Engineer: A phenylalanine on one of the target's strands sits in the middle of this site. The target is the methylated-DNA--protein-cysteine methyltransferase of Halalkalibacterium halodurans, and the design is a 79-residue minibinder.

Target sequence: MNLYQDYYFSPIGPMEILASDTHVRHIRFSTTPSHQRPNEQTDHCIRELTDYFAGTLTQFTVSIHMRGTPFQQEVWKALASIPYGDTRTYQQIAALIGRENAYRAVGQAISHNPLALVIPCHRVVGKTGKLTGFAWGVERKKQLLDHEAQSRYVSLRNVFPSSFPSEK

Starting binder: MEVEEDWELLFKEFRKNMSDDEKKRVKRKVKQFRPQFKFYAKNHGGKVDDEEEKEIMKKFLEFFKAMLKNAKREREEEQ

Predicted structure:
Amino acid sequence: MNLYQDYYFSPIGPMEILASDTHVRHIRFSTTPSHQRPNEQTDHCIRELTDYFAGTLTQFTVSIHMRGTPFQQEVWKALASIPYGDTRTYQQIAALIGRENAYRAVGQAISHNPLALVIPCHRVVGKTGKLTGFAWGVERKKQLLDHEAQSRYVSLRNVFPSSFPSEK
Amino acid sequence: MEVEEDWELLFKEFRKNMSDDEKKRVKRKVKQFRPQFKFYAKNHGGKVDDEEEKEIMKKFLEFFKAMLKNAKREREEEQ
């Protein structure tokens, strides 16, 4: 199997993309770069990451392959269903996969997410909305959630034009 | 002098002694980064001051320079 990698320097830090000939396999925030060996999959991923941070992409379409236990894959698939700009609690994810009492195990599976942003683990929050964990730091999680909320809000204002008085 | 001119000066210094191919790759990455950073900063609390932006630009260029250095080292180790 040929392996390819490239780097995307996002507004919240550098990201490493690892891909096969056919699928993106790993996306993470990186502090120690290696070498570039890009392919069509890394290029596609970087284009979508570019659009995501520009506020114009709400759903990733890049081909992915996730290696993990059956439980991990169930959790990651449930995360992928969380819409842009929405959140879920750990308990809501556990309920979605039919394991209501396993929210701590759900949290551990979320922490092993191989695909930052594409599998939107940043959209899972604590019961009161608290940002309790994120594999790449709570500050990045807050930045991602704020980004999605602000882009969604700007989009809604554009749909409801000048009929909304701004100074009232 | 605007932040764009500061980027050009920092980029010029960091690409010193790069091959033509390396310069082309750095230029492409800078073109991707700068507009996104400006958009992101504008939508997340207004303005990043000039000193903070310079520090972020330096970190970007240092990361990219480290990437080129590690790629060269890895090729030499495989020989």

How does the binder meet it?

Analyst: That phenylalanine is the target's F9, touched by binder F33, F60 and F63. Binder helix 2 runs from target D6 past P11 to H147, while helix 3 reaches the target loop around P33. All structures and outcomes here are computed, with no experiment behind them.

Engineer: What does F39Y/Y40P/F63Y do?

Analyst: It ranks worse, with no reliable pose. Binder Y40 had rested on target P11, I12, F53 and H147, and a proline there probably distorts helix 2. The other swaps add hydroxyls to rings that faced target A54 and F9, so the blame cannot be divided.

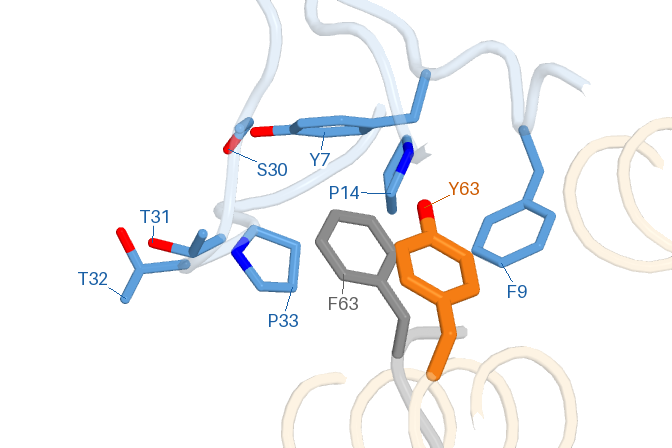
F63Y laid onto the earlier pose near target Y7, F9, P14 and P33, with the old side chain gray, the new one orange and the target blue. These views use one predicted model apiece and draw its polar contacts as dashes; only those that persist from model to model count as bonds in the text.

Engineer: And K29R/F33R/E74V?

Analyst: Computed binding drops sharply, and the binder's placement becomes uncertain. F33R puts a charge where a ring covered target F9, a plausible cause. But E74V also removes the side chain that hydrogen-bonded to target H35, and K29R alters the partner of target D6.

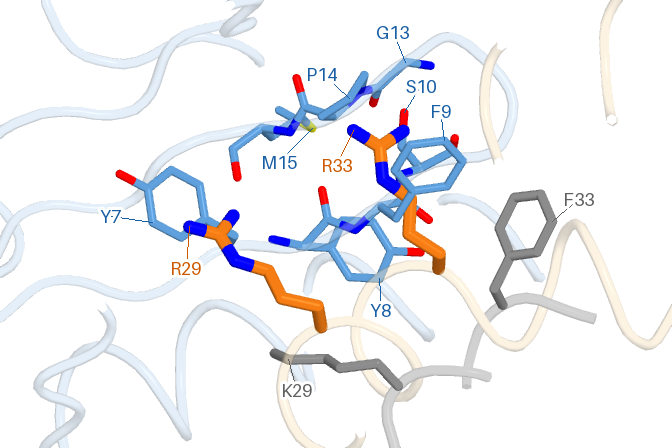
F33R and K29R laid onto the earlier pose, with target Y7, Y8 and F9.

Engineer: What about I56E/A71N?

Analyst: This variant ranks better and becomes the parent sequence. Binder A71 only grazed target H35, whereas asparagine lies against H35 and Q36 and hydrogen-bonds to both the backbone and side chain of Q36. Binder position 56 makes no lasting contact either way, so N71 is the likelier contributor.

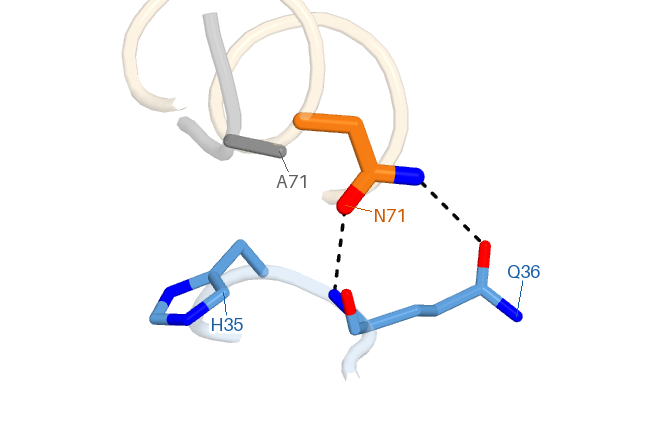
A71N beside target H35 and Q36.

Engineer: How does Y40Q/N70Q/E74R compare?

Analyst: It ranks about level, so the parent sequence stays. Binder Q40 gives up nearly all the tyrosine's contacts, and Q70 loses the hydrogen bond to target P33's backbone. The pose shifts, binder R74 bonds to target H35, and binder K29 regains a salt bridge with target D6, which may compensate.

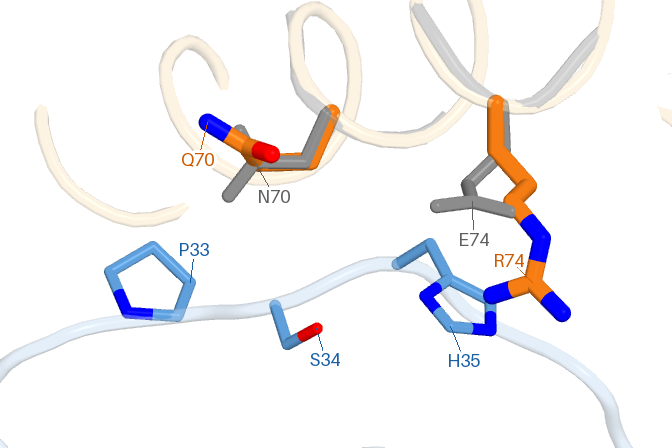
N70Q and E74R along target P33, S34 and H35.

Engineer: And K29R/M67V?

Analyst: Computed binding holds steady, and neither swap is kept. Binder R29 pairs with target D6 and bonds to Y7's backbone, where the parent's lysine only brushes target Q36. Binder V67 trades methionine's contact with target F9 for one with H35.

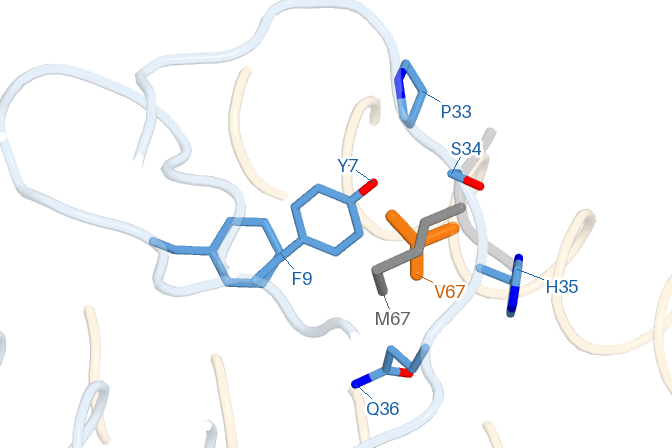
M67V among target Y7, F9, P33, H35 and Q36.

Engineer: What happens with Y40E/F60Y?

Analyst: The rank is essentially unchanged, as is the parent sequence. Binder E40 hardly reaches target P11 and I12, but the new hydroxyl on binder Y60 can account for added hydrogen bonds to the backbone of target S10 and G13. Gain and loss may cancel.

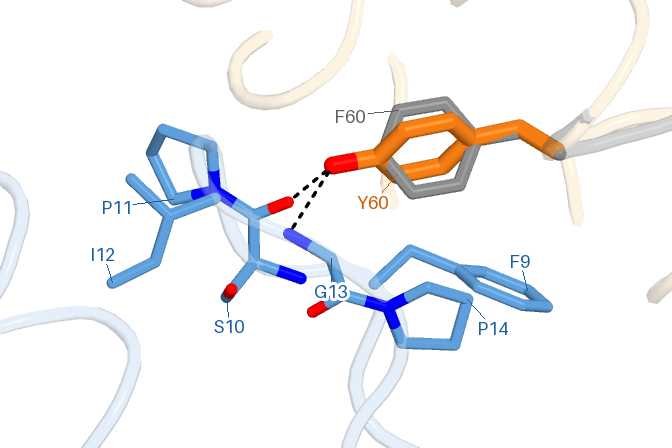
F60Y near target F9, S10, G13 and P14.

Engineer: And F60P/M67Y?

Analyst: That ranks far worse, without a dependable pose. Proline removes a ring from target F9 and P14 and probably kinks helix 3. Tyrosine may also be too bulky for the space methionine filled between target Y7, F9, P33 and Q36.

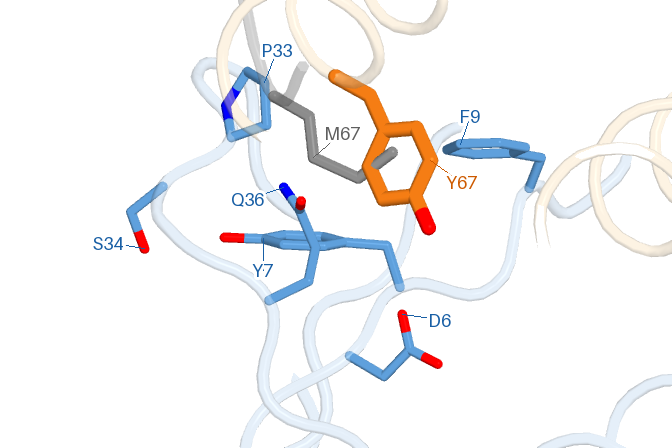
M67Y with target Y7, F9, P33 and Q36.

Engineer: What comes of F37L/N43I/M67V?

Analyst: Computed binding goes up, and the parent sequence takes all three swaps. Binder L37 loosens its contact with target P11, I43 just reaches target Q150 and S151, and V67 again exchanges target F9 for H35. Binder K29 recovers its links to target D6 and Y7, and binder R25 bonds to target Q36. No single swap can take the credit.

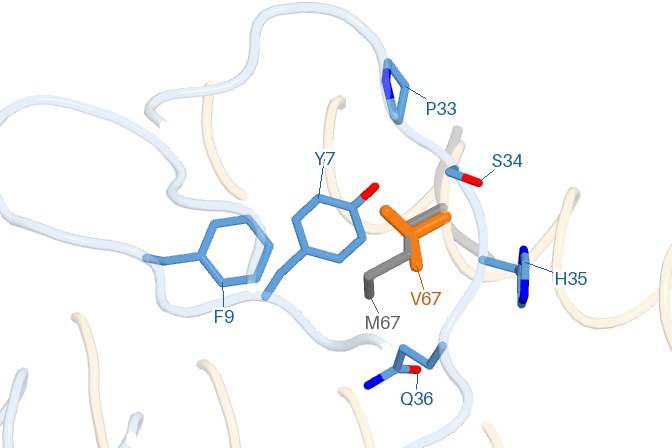
M67V against target Y7, P33, H35 and Q36.

Engineer: How about E55Y/K59P/N70A?

Analyst: It ranks far below the parent sequence. Binder A70 still touches target S34 and H35 but loses asparagine's hydrogen bonds to the P33 and S34 backbone. Binder positions 55 and 59 make no steady contact, though a proline inside helix 3 could disturb the fold.

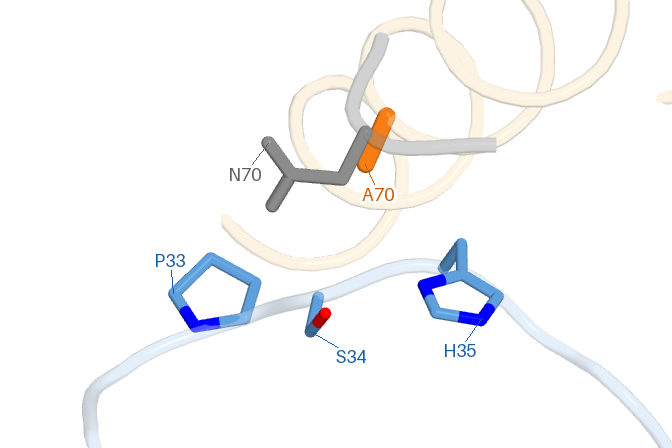
N70A beside target P33, S34 and H35.

Engineer: And N70A alone?

Analyst: Computed binding goes down, though less steeply. The same backbone bonds vanish, along with binder K29's salt bridge to target D6. This suggests the amide helps hold the target loop, and that the other two swaps added damage of their own.

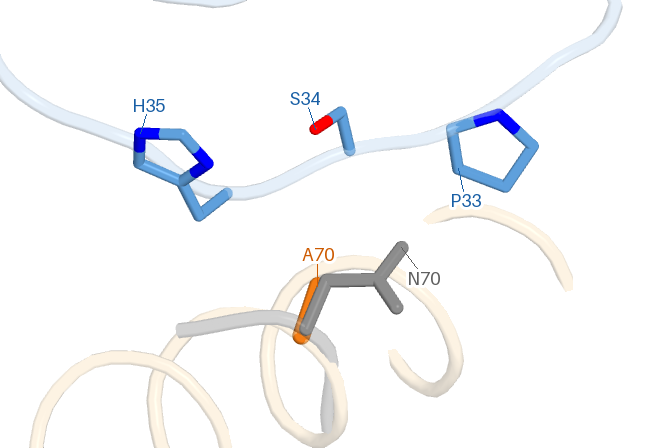
N70A alone, with target P33, S34 and H35.

Engineer: What does F39K do?

Analyst: It ranks better and is carried forward. Lysine touches target A54 just as phenylalanine did, while binder I43 settles onto target A54 and Q150, and binder Q36 onto target P11. A flexible, charged side chain may suit this spot better than a ring, although the contacts explain the gain only partly.

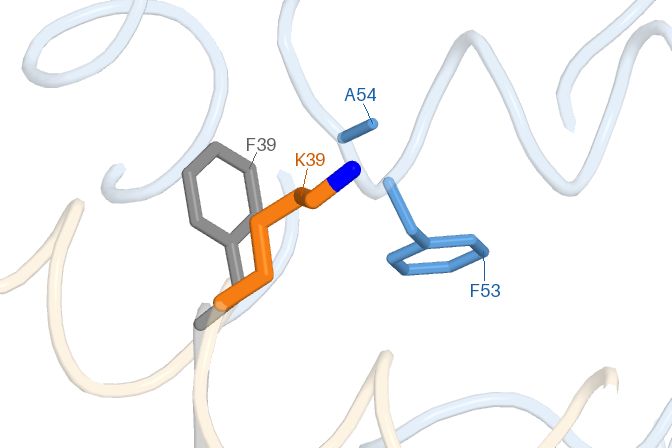
F39K next to target F53 and A54.

Engineer: And K29R/Q32A/N70A?

Analyst: Down goes computed binding. Binder R29 keeps the bonds to target D6 and Y7 but leaves F9. Binder A32 loses glutamine's contact with target Y8 and its bond to F9's backbone. N70A already hurts alone, so the cost of the others is unclear.

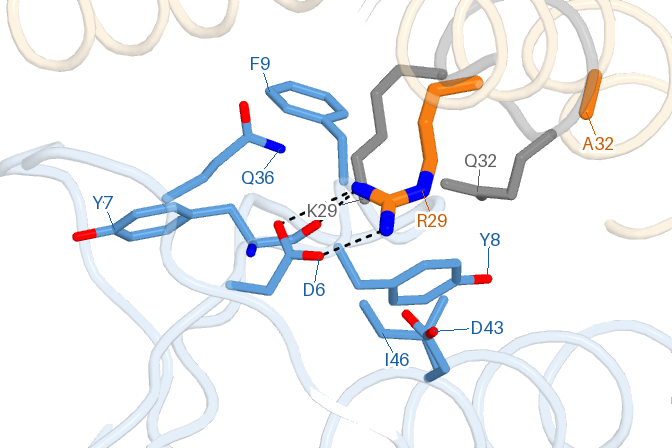
K29R and Q32A near target D6, Y7, Y8 and F9.

Engineer: What about V67I?

Analyst: The variant ranks worse. Isoleucine reaches target F9 but loses H35, and binder R25, K29 and Q32 each shed a contact. The extra carbon may nudge the helices out of their fit.

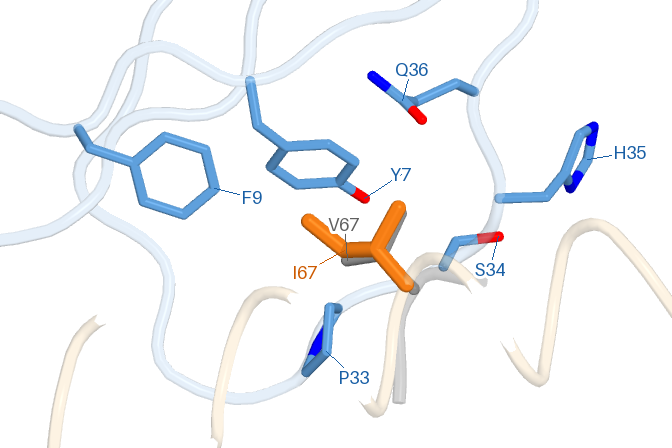
V67I among target Y7, F9, P33, H35 and Q36.

Engineer: And A66T/L68Y/N71Y?

Analyst: Computed binding falls a long way, and no trustworthy pose emerges. N71Y removes the amide that bonded to target Q36. All three swaps add bulk near the target's P33 to Q36 loop, so crowding is also possible.

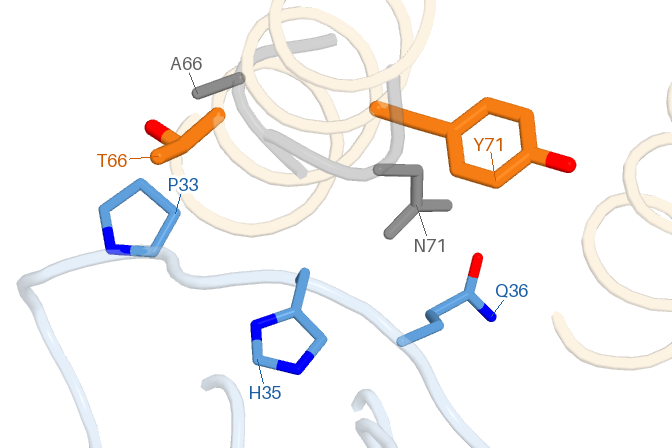
N71Y and A66T laid onto the earlier pose, with target P33, H35 and Q36.

Engineer: How does F33R/E74V fare?

Analyst: It ranks much worse, and the pose is again uncertain, so this pair does harm without K29R. Losing the ring on target F9 seems the likelier reason, but valine in place of glutamate beside target H35 cannot be cleared.

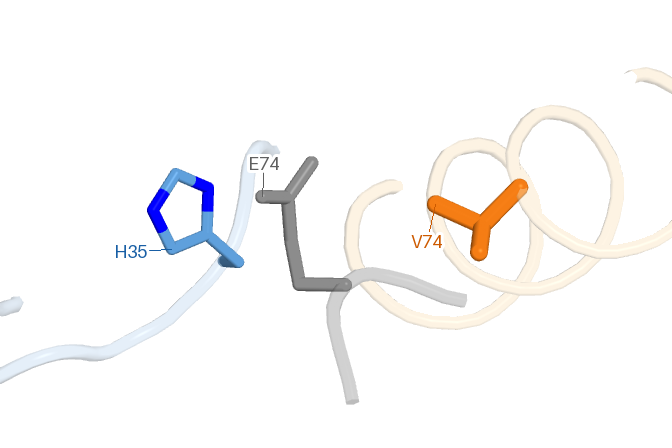
E74V laid onto the earlier pose beside target H35.

Engineer: And F64V?

Analyst: Computed binding plunges. Binder F64 lay against target F9 and Q36, and valine reaches neither. Binder R25 and K29 also lose their polar links, so the ring probably supports the wider interface.

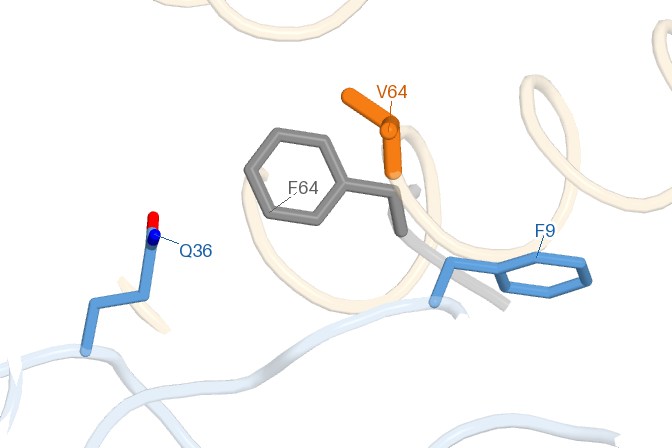
F64V with target F9 and Q36.

Engineer: Which design comes out on top?

Analyst: The one carrying F37L/F39K/N43I/I56E/M67V/A71N. It ranks far better than the start, with a confidently predicted interface.

Final binder: MEVEEDWELLFKEFRKNMSDDEKKRVKRKVKQFRPQLKKYAKIHGGKVDDEEEKEEMKKFLEFFKAVLKNNKREREEEQ

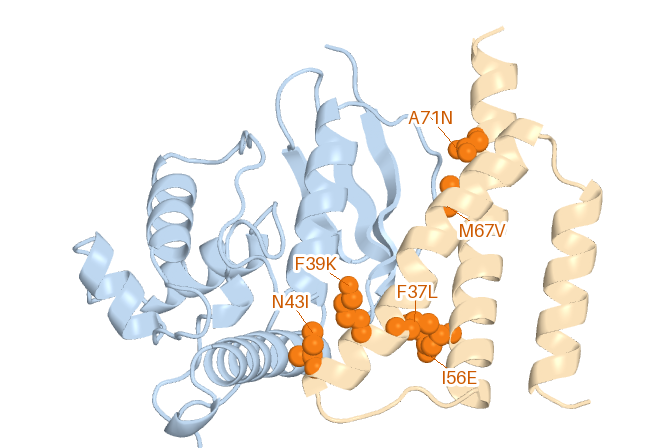
The final complex, with the target pale blue, the binder pale orange and changed side chains as orange spheres.

Engineer: So what does this target want?

Analyst: The predictions favor aromatic rings around target F9, supplied by binder F33, F60, F63 and F64, with the clearest evidence for F64. Along target P33 to Q36, they favor asparagines at binder positions 70 and 71 to hydrogen-bond with the backbone, and valine over isoleucine at 67. On helix 2, they favor lysine over phenylalanine at 39 and accept lysine or arginine at 29, opposite target D6. Binder Y40 makes many contacts, yet variants with glutamine or glutamate there hold their rank.

They argue against shrinking F64 or putting alanine at 70. Prolines within the helices, arginine at 33 and extra bulk against the target loop also look unfavorable, though most of that evidence comes from combined swaps.